# Side-chain variation in a minibinder against a Streptomyces DUF317 protein

The target was a DUF317 domain-containing protein from Streptomyces.

Target sequence: MPTWTENTSPPPFDWVPPGGGVRWTRVGELGWHTLSLPYYLGNRVLDALGDDSGAVIEEDVPERLVWLIEPQAAAVRHLYGHEVVSLAGDDGSYVFVPGMARARMVWWRVPPEPGRLLTDAVRLVEAIAVLRPGVRP

Starting binder sequence: RKYIIYLSDKDEIAAIVDAKSVEELIEIFKKTAKKAKKEGKASKYGVIVYPADGNPTEEEKAMMEENLKIADEIFQ

Predicted structure:
């Protein structure tokens, strides 16, 4: 059984599971909330953000992109319950946090890095609003 | 409803099952995790049981949290 195929680099944060692990993680415990978009919209928003995007998780089922954002951001408050934008916070929500080795079901579309973890909620809402003007406050 | 049993270290769907209760899913998780540990197919975060549509109910979310506690015991 080969052991050299395991990722031996330390993960960028201690809450990122080693290798191909996937951690079912309570949102808010690690200092961030999430904003999720269906894949088709999320791809375009990611392109619009470019280098301004922090870490993004991609999920295969449902097909979506999940941004890590600052907790309790005022810029997203009006979007709770929105038909397309999904928000998760200190409300008992969970998210899959994948390891750095890519798995089929969930992986880092934009890897978490110190200094580039969170996406600014205002920038994120403005990027979405280019494609969906109704999300502006 | 259908549930996926996923071994993420191997990127392998081990099974797709119908279950009638979260108690049944917890027992499936225990059996799967013990077998996967014995066979060297999973680490602590490497066994996931979740609904196939990706949208767990509140009861299923609690089951998935309980499975993490069980994994801590199995993989200690």
């Amino acid at each position: 059984m080969p052991t050299w195929t395991e990722n031996t680099s330390p993960p960028p944060f201690d809450w990122v599971p080693p290798g191909g692990g996937v951690r079912w993680t309570r949102v808010g415990e690690l200092g961030w909330h999430t904003l999720s978009l269906p894949y088709y919209l999320g791809n375009r928003v990611l392109d619009a953000l470019g280098d301004d995007s922090g870490a993004v998780i991609e999920e295969d089922v449902p097909e979506r992109l999940v941004w890590l954002i600052e907790p309790q951001a005022a810029a997203v408050r009006h979007l709770y319950g929105h038909e397309v934008v999904s928000l998760a916070g200190d409300d008992g929500s969970y998210v899959f946090v994948p390891g750095m080795a890519r798995a089929r079901m969930v992986w880092w579309r934009v890897p978490p890095e110190p200094g580039r973890l969170l996406t600014d909620a205002v920038r994120l809402v403005e990027a979405i609003a280019v494609l969906r003007p109704g999300v502006r406050p | 409803r259908k549930y996926i049993i996923y071994l993420s270290d191997k990127d392998e769907i081990a099974a797709i099952v119908d279950a009638k209760s979260v108690e049944e899913l917890i027992e499936i998780f225990k059996k799967t995790a013990k077998k996967a540990k014995k066979e060297g197919k999973a680490s602590k975060y490497g066994v996931i049981v979740y609904p196939a549509d990706g949208n767990p109910t509140e009861e299923e979310k609690a089951m998935m949290e309980e499975n993490l506690k069980i994994a801590d015991e199995i993989f200690q």

All structures and binding outcomes described here were computed, and none was tested by experiment.

## 1. p.Tyr50Arg

The edit p.Tyr50Arg gave a design predicted to bind worse than the starting binder, which remained the template for further edits. Tyr50, in the binder's third strand, had rested against target Phe96 and Met105. Arginine could not be placed reliably, but exchanging an aromatic ring for a flexible, charged side chain probably suited this nonpolar patch poorly.

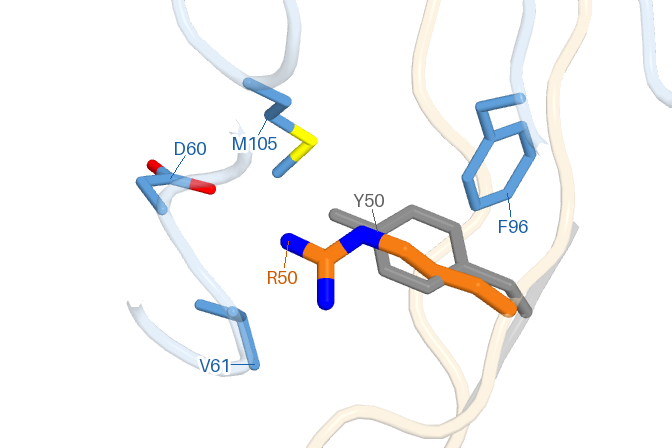
Close-up of p.Tyr50Arg, with the old side chain in gray, the new one in orange and target Asp60, Val61, Phe96 and Met105 in blue. Only one of the repeated predictions is pictured each time, with dashes for its possible hydrogen bonds; the text goes by what most predictions agree on, which may be fewer bonds.

## 2. p.Gly54Tyr

With p.Gly54Tyr, the binder was predicted to bind worse, and the template was kept. Gly54 lay in a binder loop that only grazed target Val61 and Pro62. The tyrosine design had no dependable bound structure. A large ring may have crowded this edge of the site, or the loop may have needed the backbone freedom of glycine.

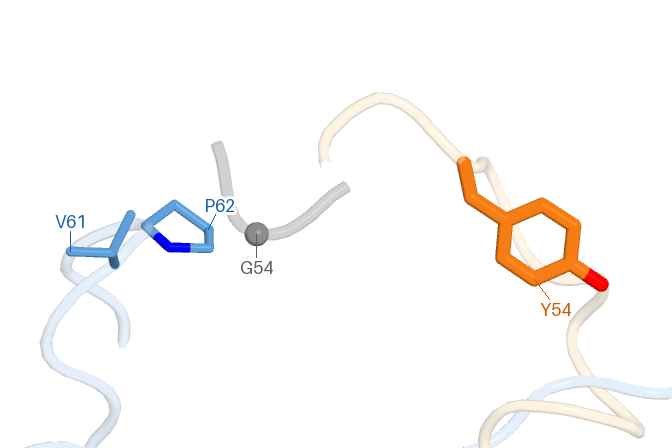
The p.Gly54Tyr design superimposed on the template's pose, with target Val61 and Pro62.

## 3. p.Gly54Val/p.Lys61Met

The paired edits p.Gly54Val/p.Lys61Met worsened predicted binding and were not retained. In the template, Gly54 lay at the margin of the interface, while Lys61, in the second helix, leaned on target Trp24. Methionine could in principle replace the hydrocarbon part of lysine, whereas branched valine would restrict the loop. Neither new residue was located with confidence, however, and their effects could not be separated.

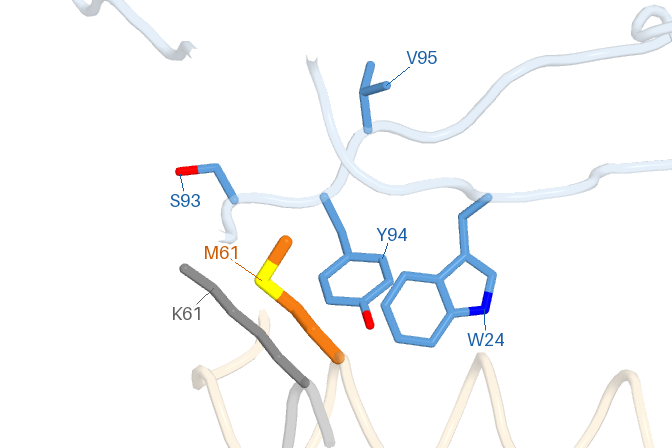
The p.Lys61Met edit with target Trp24, Ser93, Tyr94 and Val95.

## 4. p.Ile48Phe

The p.Ile48Phe design was predicted to bind about as well as the template, which stayed in place. Ile48, in the binder's third strand, had made hydrophobic contact with target Val22 and Phe96. Phenylalanine preserved that nonpolar character, which may explain the tolerance, although its position was too uncertain to show whether it made the same contacts.

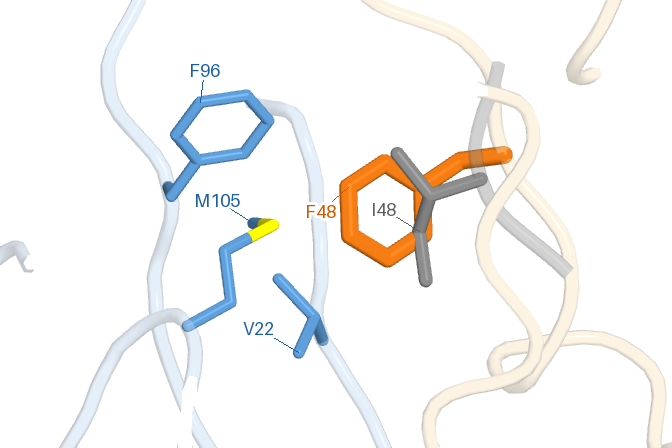
The p.Ile48Phe edit with target Val22, Phe96 and Met105.

## 5. p.Ser8His/p.Glu65Trp

Worse binding was predicted for p.Ser8His/p.Glu65Trp, and both edits were dropped. Binder Ser8, in a loop, had hydrogen-bonded to the backbone of target Gly20 and touched Val22. Glu65, in the binder's second helix, had formed a salt bridge with target Arg26 and a hydrogen bond with Tyr94. No trustworthy arrangement emerged for the replacements. Tryptophan could not have kept the salt bridge, but either edit might have caused the decline.

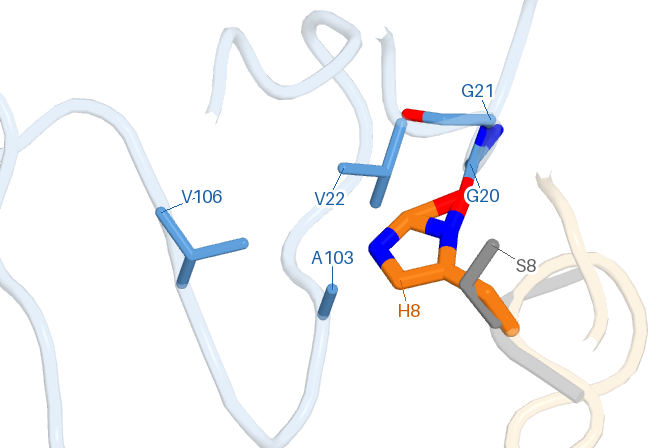
The p.Ser8His edit with target Gly20, Gly21, Val22, Ala103 and Val106.

## 6. p.Asp11Gln

The design carrying p.Asp11Gln was predicted to bind worse and was set aside. Asp11, in the binder's second strand, had lain against target Arg104, pairing with its charge and hydrogen-bonding to its backbone. Glutamine's contacts remained uncertain. Being neutral and longer, it would have given up the salt bridge and perhaps disturbed the hydrogen bond.

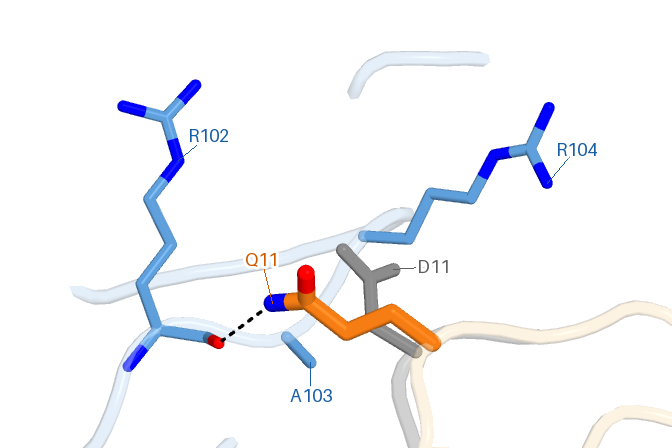
The p.Asp11Gln edit with target Arg102, Ala103 and Arg104.

## 7. p.Tyr45Leu/p.Tyr50Asn

Predicted binding was worse after p.Tyr45Leu/p.Tyr50Asn, so the template kept both tyrosines. Binder Tyr45, in a loop, had nestled against target Pro17, Gly21 and Arg23, with a main-chain hydrogen bond to Val22. Binder Tyr50 had covered target Phe96 and Met105. The new complex was not modelled reliably. Losing both broad rings plausibly reduced packing, but the cost could not be divided between them.

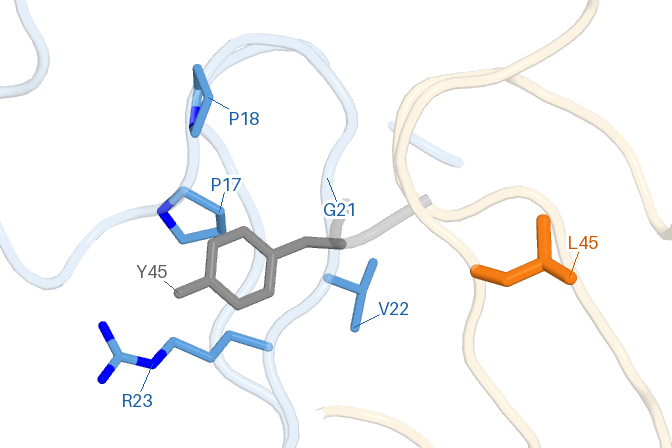
The p.Tyr45Leu edit, overlaid on the template's pose, with target Pro17, Pro18, Gly21, Val22 and Arg23.

## 8. p.Ser8Tyr

On its own, p.Ser8Tyr yielded a design predicted to bind worse, and serine was retained. The binder's short serine side chain had reached the backbone of target Gly20 while sitting beside Val22. Tyrosine also carries a hydroxyl, but at the far end of a rigid ring. Its placement was unresolved, though it seemed unlikely to reproduce such a close approach.

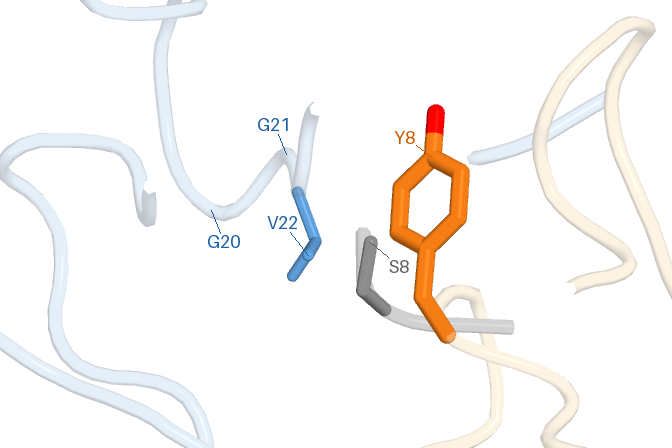
The p.Ser8Tyr edit with target Gly20, Gly21 and Val22.

## 9. p.Ser8Tyr/p.Gly54Met

The combination p.Ser8Tyr/p.Gly54Met was predicted to bind worse and did not replace the template. It enlarged two small binder loop residues, one previously bonded to target Gly20 and the other skimming Val61 and Pro62. The resulting contacts could not be established. Because the tyrosine edit had already been unfavorable alone, this design showed only that methionine did not rescue it.

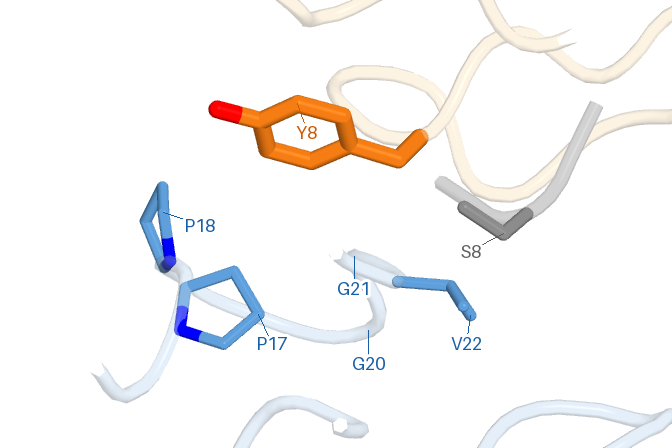
The p.Ser8Tyr edit with target Pro17, Pro18, Gly20, Gly21 and Val22.

## 10. p.Ser8Asp

For p.Ser8Asp, the prediction was worse binding, and the edit was discarded. Aspartate is much closer to serine in size than tyrosine is, but it is charged and cannot ordinarily donate a side-chain hydrogen bond. It may therefore have been a poor partner for the target's Gly20 backbone and nonpolar Val22. Without a credible bound model, this remained an inference.

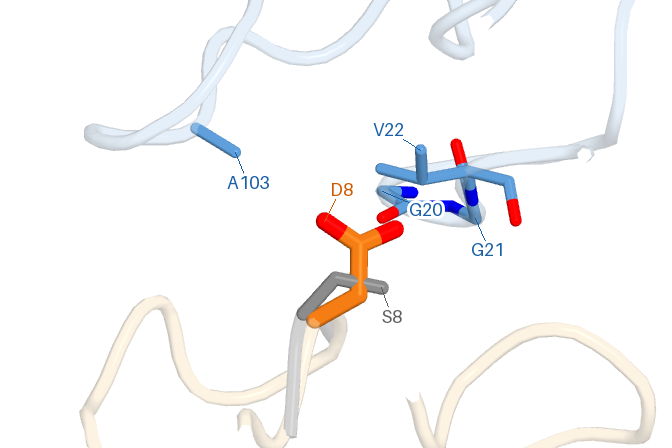
The p.Ser8Asp design laid over the template's pose, with target Gly20, Gly21, Val22 and Ala103.

## 11. p.Asp11Asn

The p.Asp11Asn design was predicted to bind worse, leaving the template unchanged. Asparagine nearly matches aspartate in shape but lacks the charge that had paired with target Arg104. Its contacts were uncertain. Since both neutral amides had fared worse at this binder position, the missing charge was a likelier common cause than side-chain length.

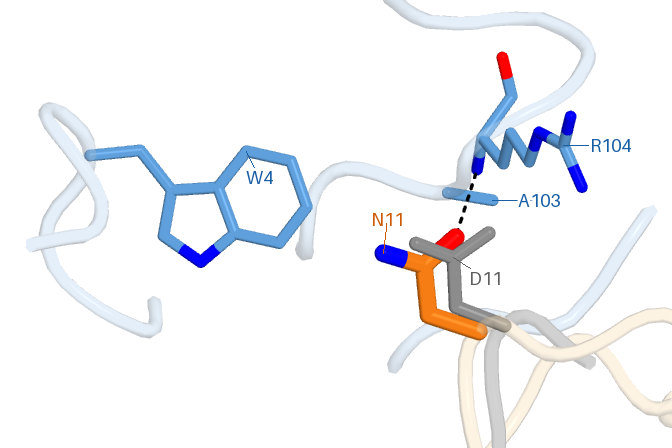
The p.Asp11Asn edit with target Trp4, Ala103 and Arg104.

## 12. p.Asp9His/p.Lys10Thr

With p.Asp9His/p.Lys10Thr, the design was predicted to bind far better and became the template. In this binder loop, Asp9 had only brushed target Gly20 and Gly21, and Lys10 had made no consistent contact. His9 now lay against target Trp4 and Gly20, while Thr10 lightly touched Thr3 and Trp4. Elsewhere, the backbone of binder Gly40 gained hydrogen bonding to target Thr3, and binder Tyr45 added packing against Val22.

The histidine ring may have helped draw the target's N-terminal segment into the interface by offering a surface for Trp4. Neither edit was tried alone, so the gain belonged to the pair.

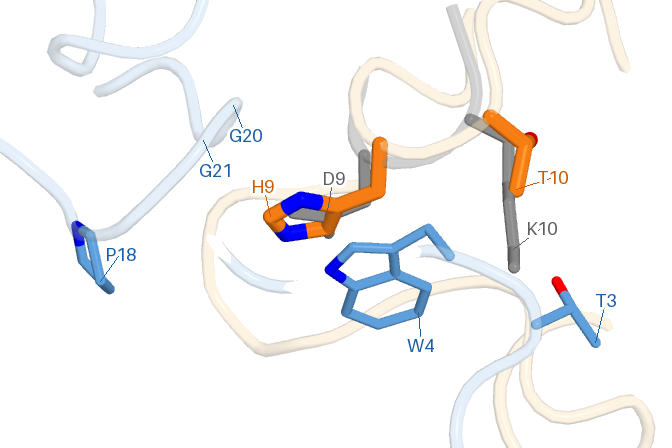
The p.Asp9His/p.Lys10Thr edits with target Thr3, Trp4, Pro18, Gly20 and Gly21.

## 13. p.Leu68Gln

The edit p.Leu68Gln led to far better predicted binding than that of the new template and was carried forward. Leu68, in the binder's second helix, had rested on target Trp24. Gln68 preserved this contact and added a hydrogen bond to the backbone of the same residue. The likely advantage was that glutamine's methylene groups could still pack, while its amide satisfied a polar group that leucine could not.

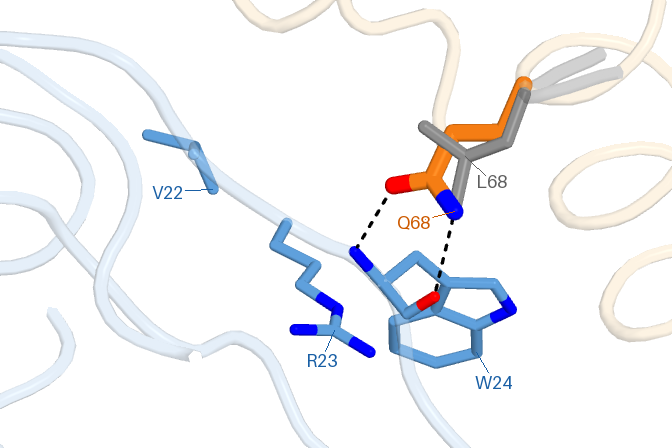
The p.Leu68Gln edit with target Val22, Arg23 and Trp24.

## 14. p.Lys61Glu

Predicted binding was essentially unchanged by p.Lys61Glu, and the template kept its lysine. Both residues lay against target Trp24 and Tyr94 and hydrogen-bonded to Trp24 through their own backbone. Elsewhere, binder Ser43 lost its contact with target Trp4. Tolerance of a charge reversal suggested that position 61 acted mainly through its main chain and the hydrocarbon stem of its side chain.

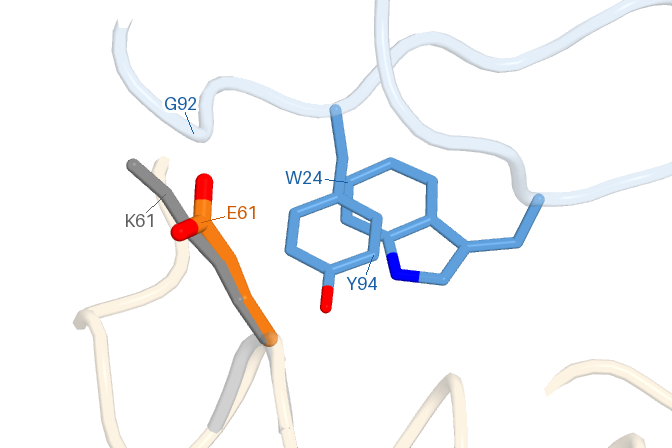
The p.Lys61Glu edit with target Trp24, Gly92 and Tyr94.

## 15. p.Tyr45Glu/p.Lys61Gly

The p.Tyr45Glu/p.Lys61Gly design was predicted to bind worse and was not adopted. Binder Glu45 kept the main-chain hydrogen bond to target Val22 and still met Pro17 and Gly21, but lost tyrosine's packing against Pro18, Val22 and Arg23. Binder Gly61 kept its backbone bond to target Trp24 but no longer packed against Trp24 or Tyr94. A new salt bridge between binder Asp72 and target Arg23 did not make up the difference. Reduced packing at one or both positions was the probable cause.

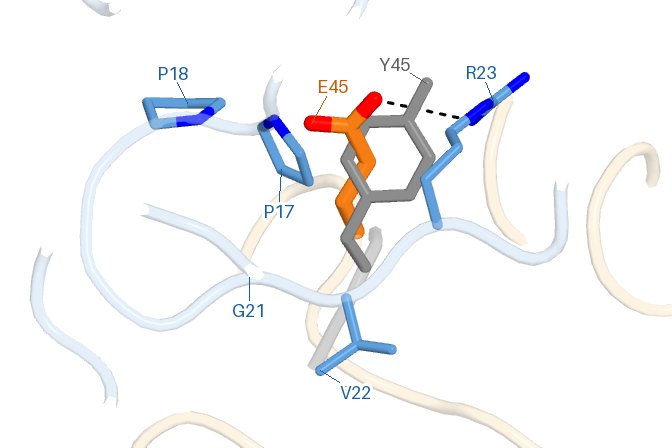
The p.Tyr45Glu edit with target Pro17, Pro18, Gly21, Val22 and Arg23.

## 16. p.Gly40Leu

After p.Gly40Leu, the binder was predicted to bind far worse, and glycine was kept. The backbone of Gly40, in a binder loop, had hydrogen-bonded to target Thr3, including to its main chain. The leucine design gave no reliable complex. Its side chain may have blocked this close approach or disfavored a loop conformation accessible to glycine.

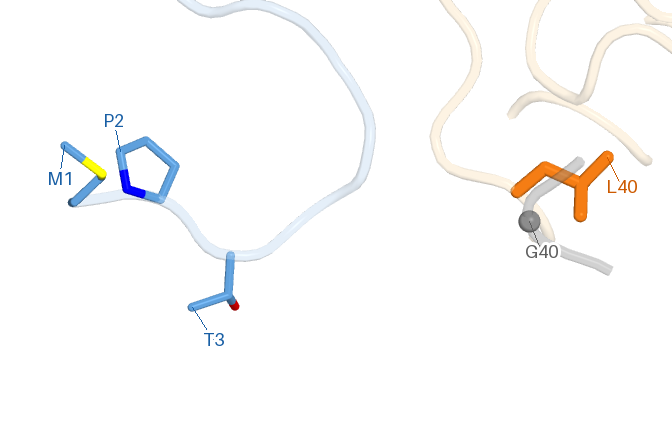
The p.Gly40Leu edit with target Met1, Pro2 and Thr3.

## The final design and the target's preferences

The best design overall was design 13, which carried p.Asp9His/p.Lys10Thr/p.Leu68Gln. It was predicted to bind far better than the starting binder, and its interface was modelled with confidence.

Final binder sequence: RKYIIYLSHTDEIAAIVDAKSVEELIEIFKKTAKKAKKEGKASKYGVIVYPADGNPTEEEKAMMEENQKIADEIFQ

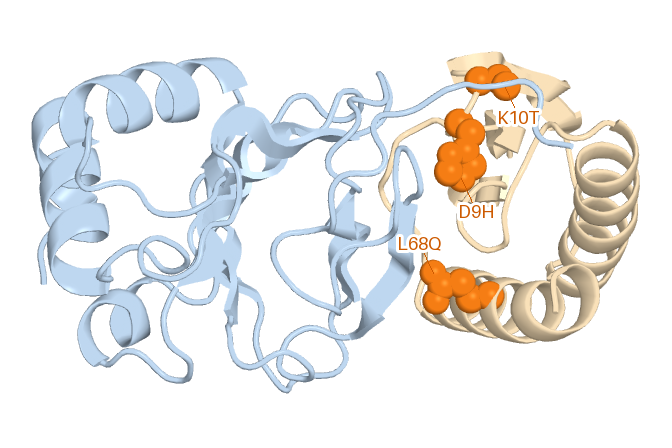
The final complex, with the target in pale blue, the binder in pale orange and side chains that differ from the start as orange spheres.

The predictions favored a binder that combined nonpolar packing with hydrogen bonds to the target's backbone. Binder Pro56, Lys61, Met64 and Gln68 gathered around target Trp24, and position 68 did better with an amide that could both pack and bond. Binder Tyr45 spread over target Pro17, Pro18 and Gly21 to Arg23, Ile48 met Val22 and Phe96, and Tyr6 and Tyr50 met Met105. Aromatic rings appeared preferable at binder position 50 and, on the evidence of paired edits only, at 45. Position 48 tolerated phenylalanine and position 61 a reversed charge.

Among polar contacts, the predictions favored a small hydroxyl at binder position 8 for target Gly20 and a negative charge at 11 for target Arg104. Binder Glu65 paired with target Arg26, although its contribution was never isolated. Near target Thr3 and Trp4, the favored binder residues were His9 and Thr10 together, with glycine at 40. The edits to avoid, on these predictions, were those that added bulk or charge at 8, neutralized 11, removed the ring at 50, or placed a large side chain at 54 or, above all, at 40.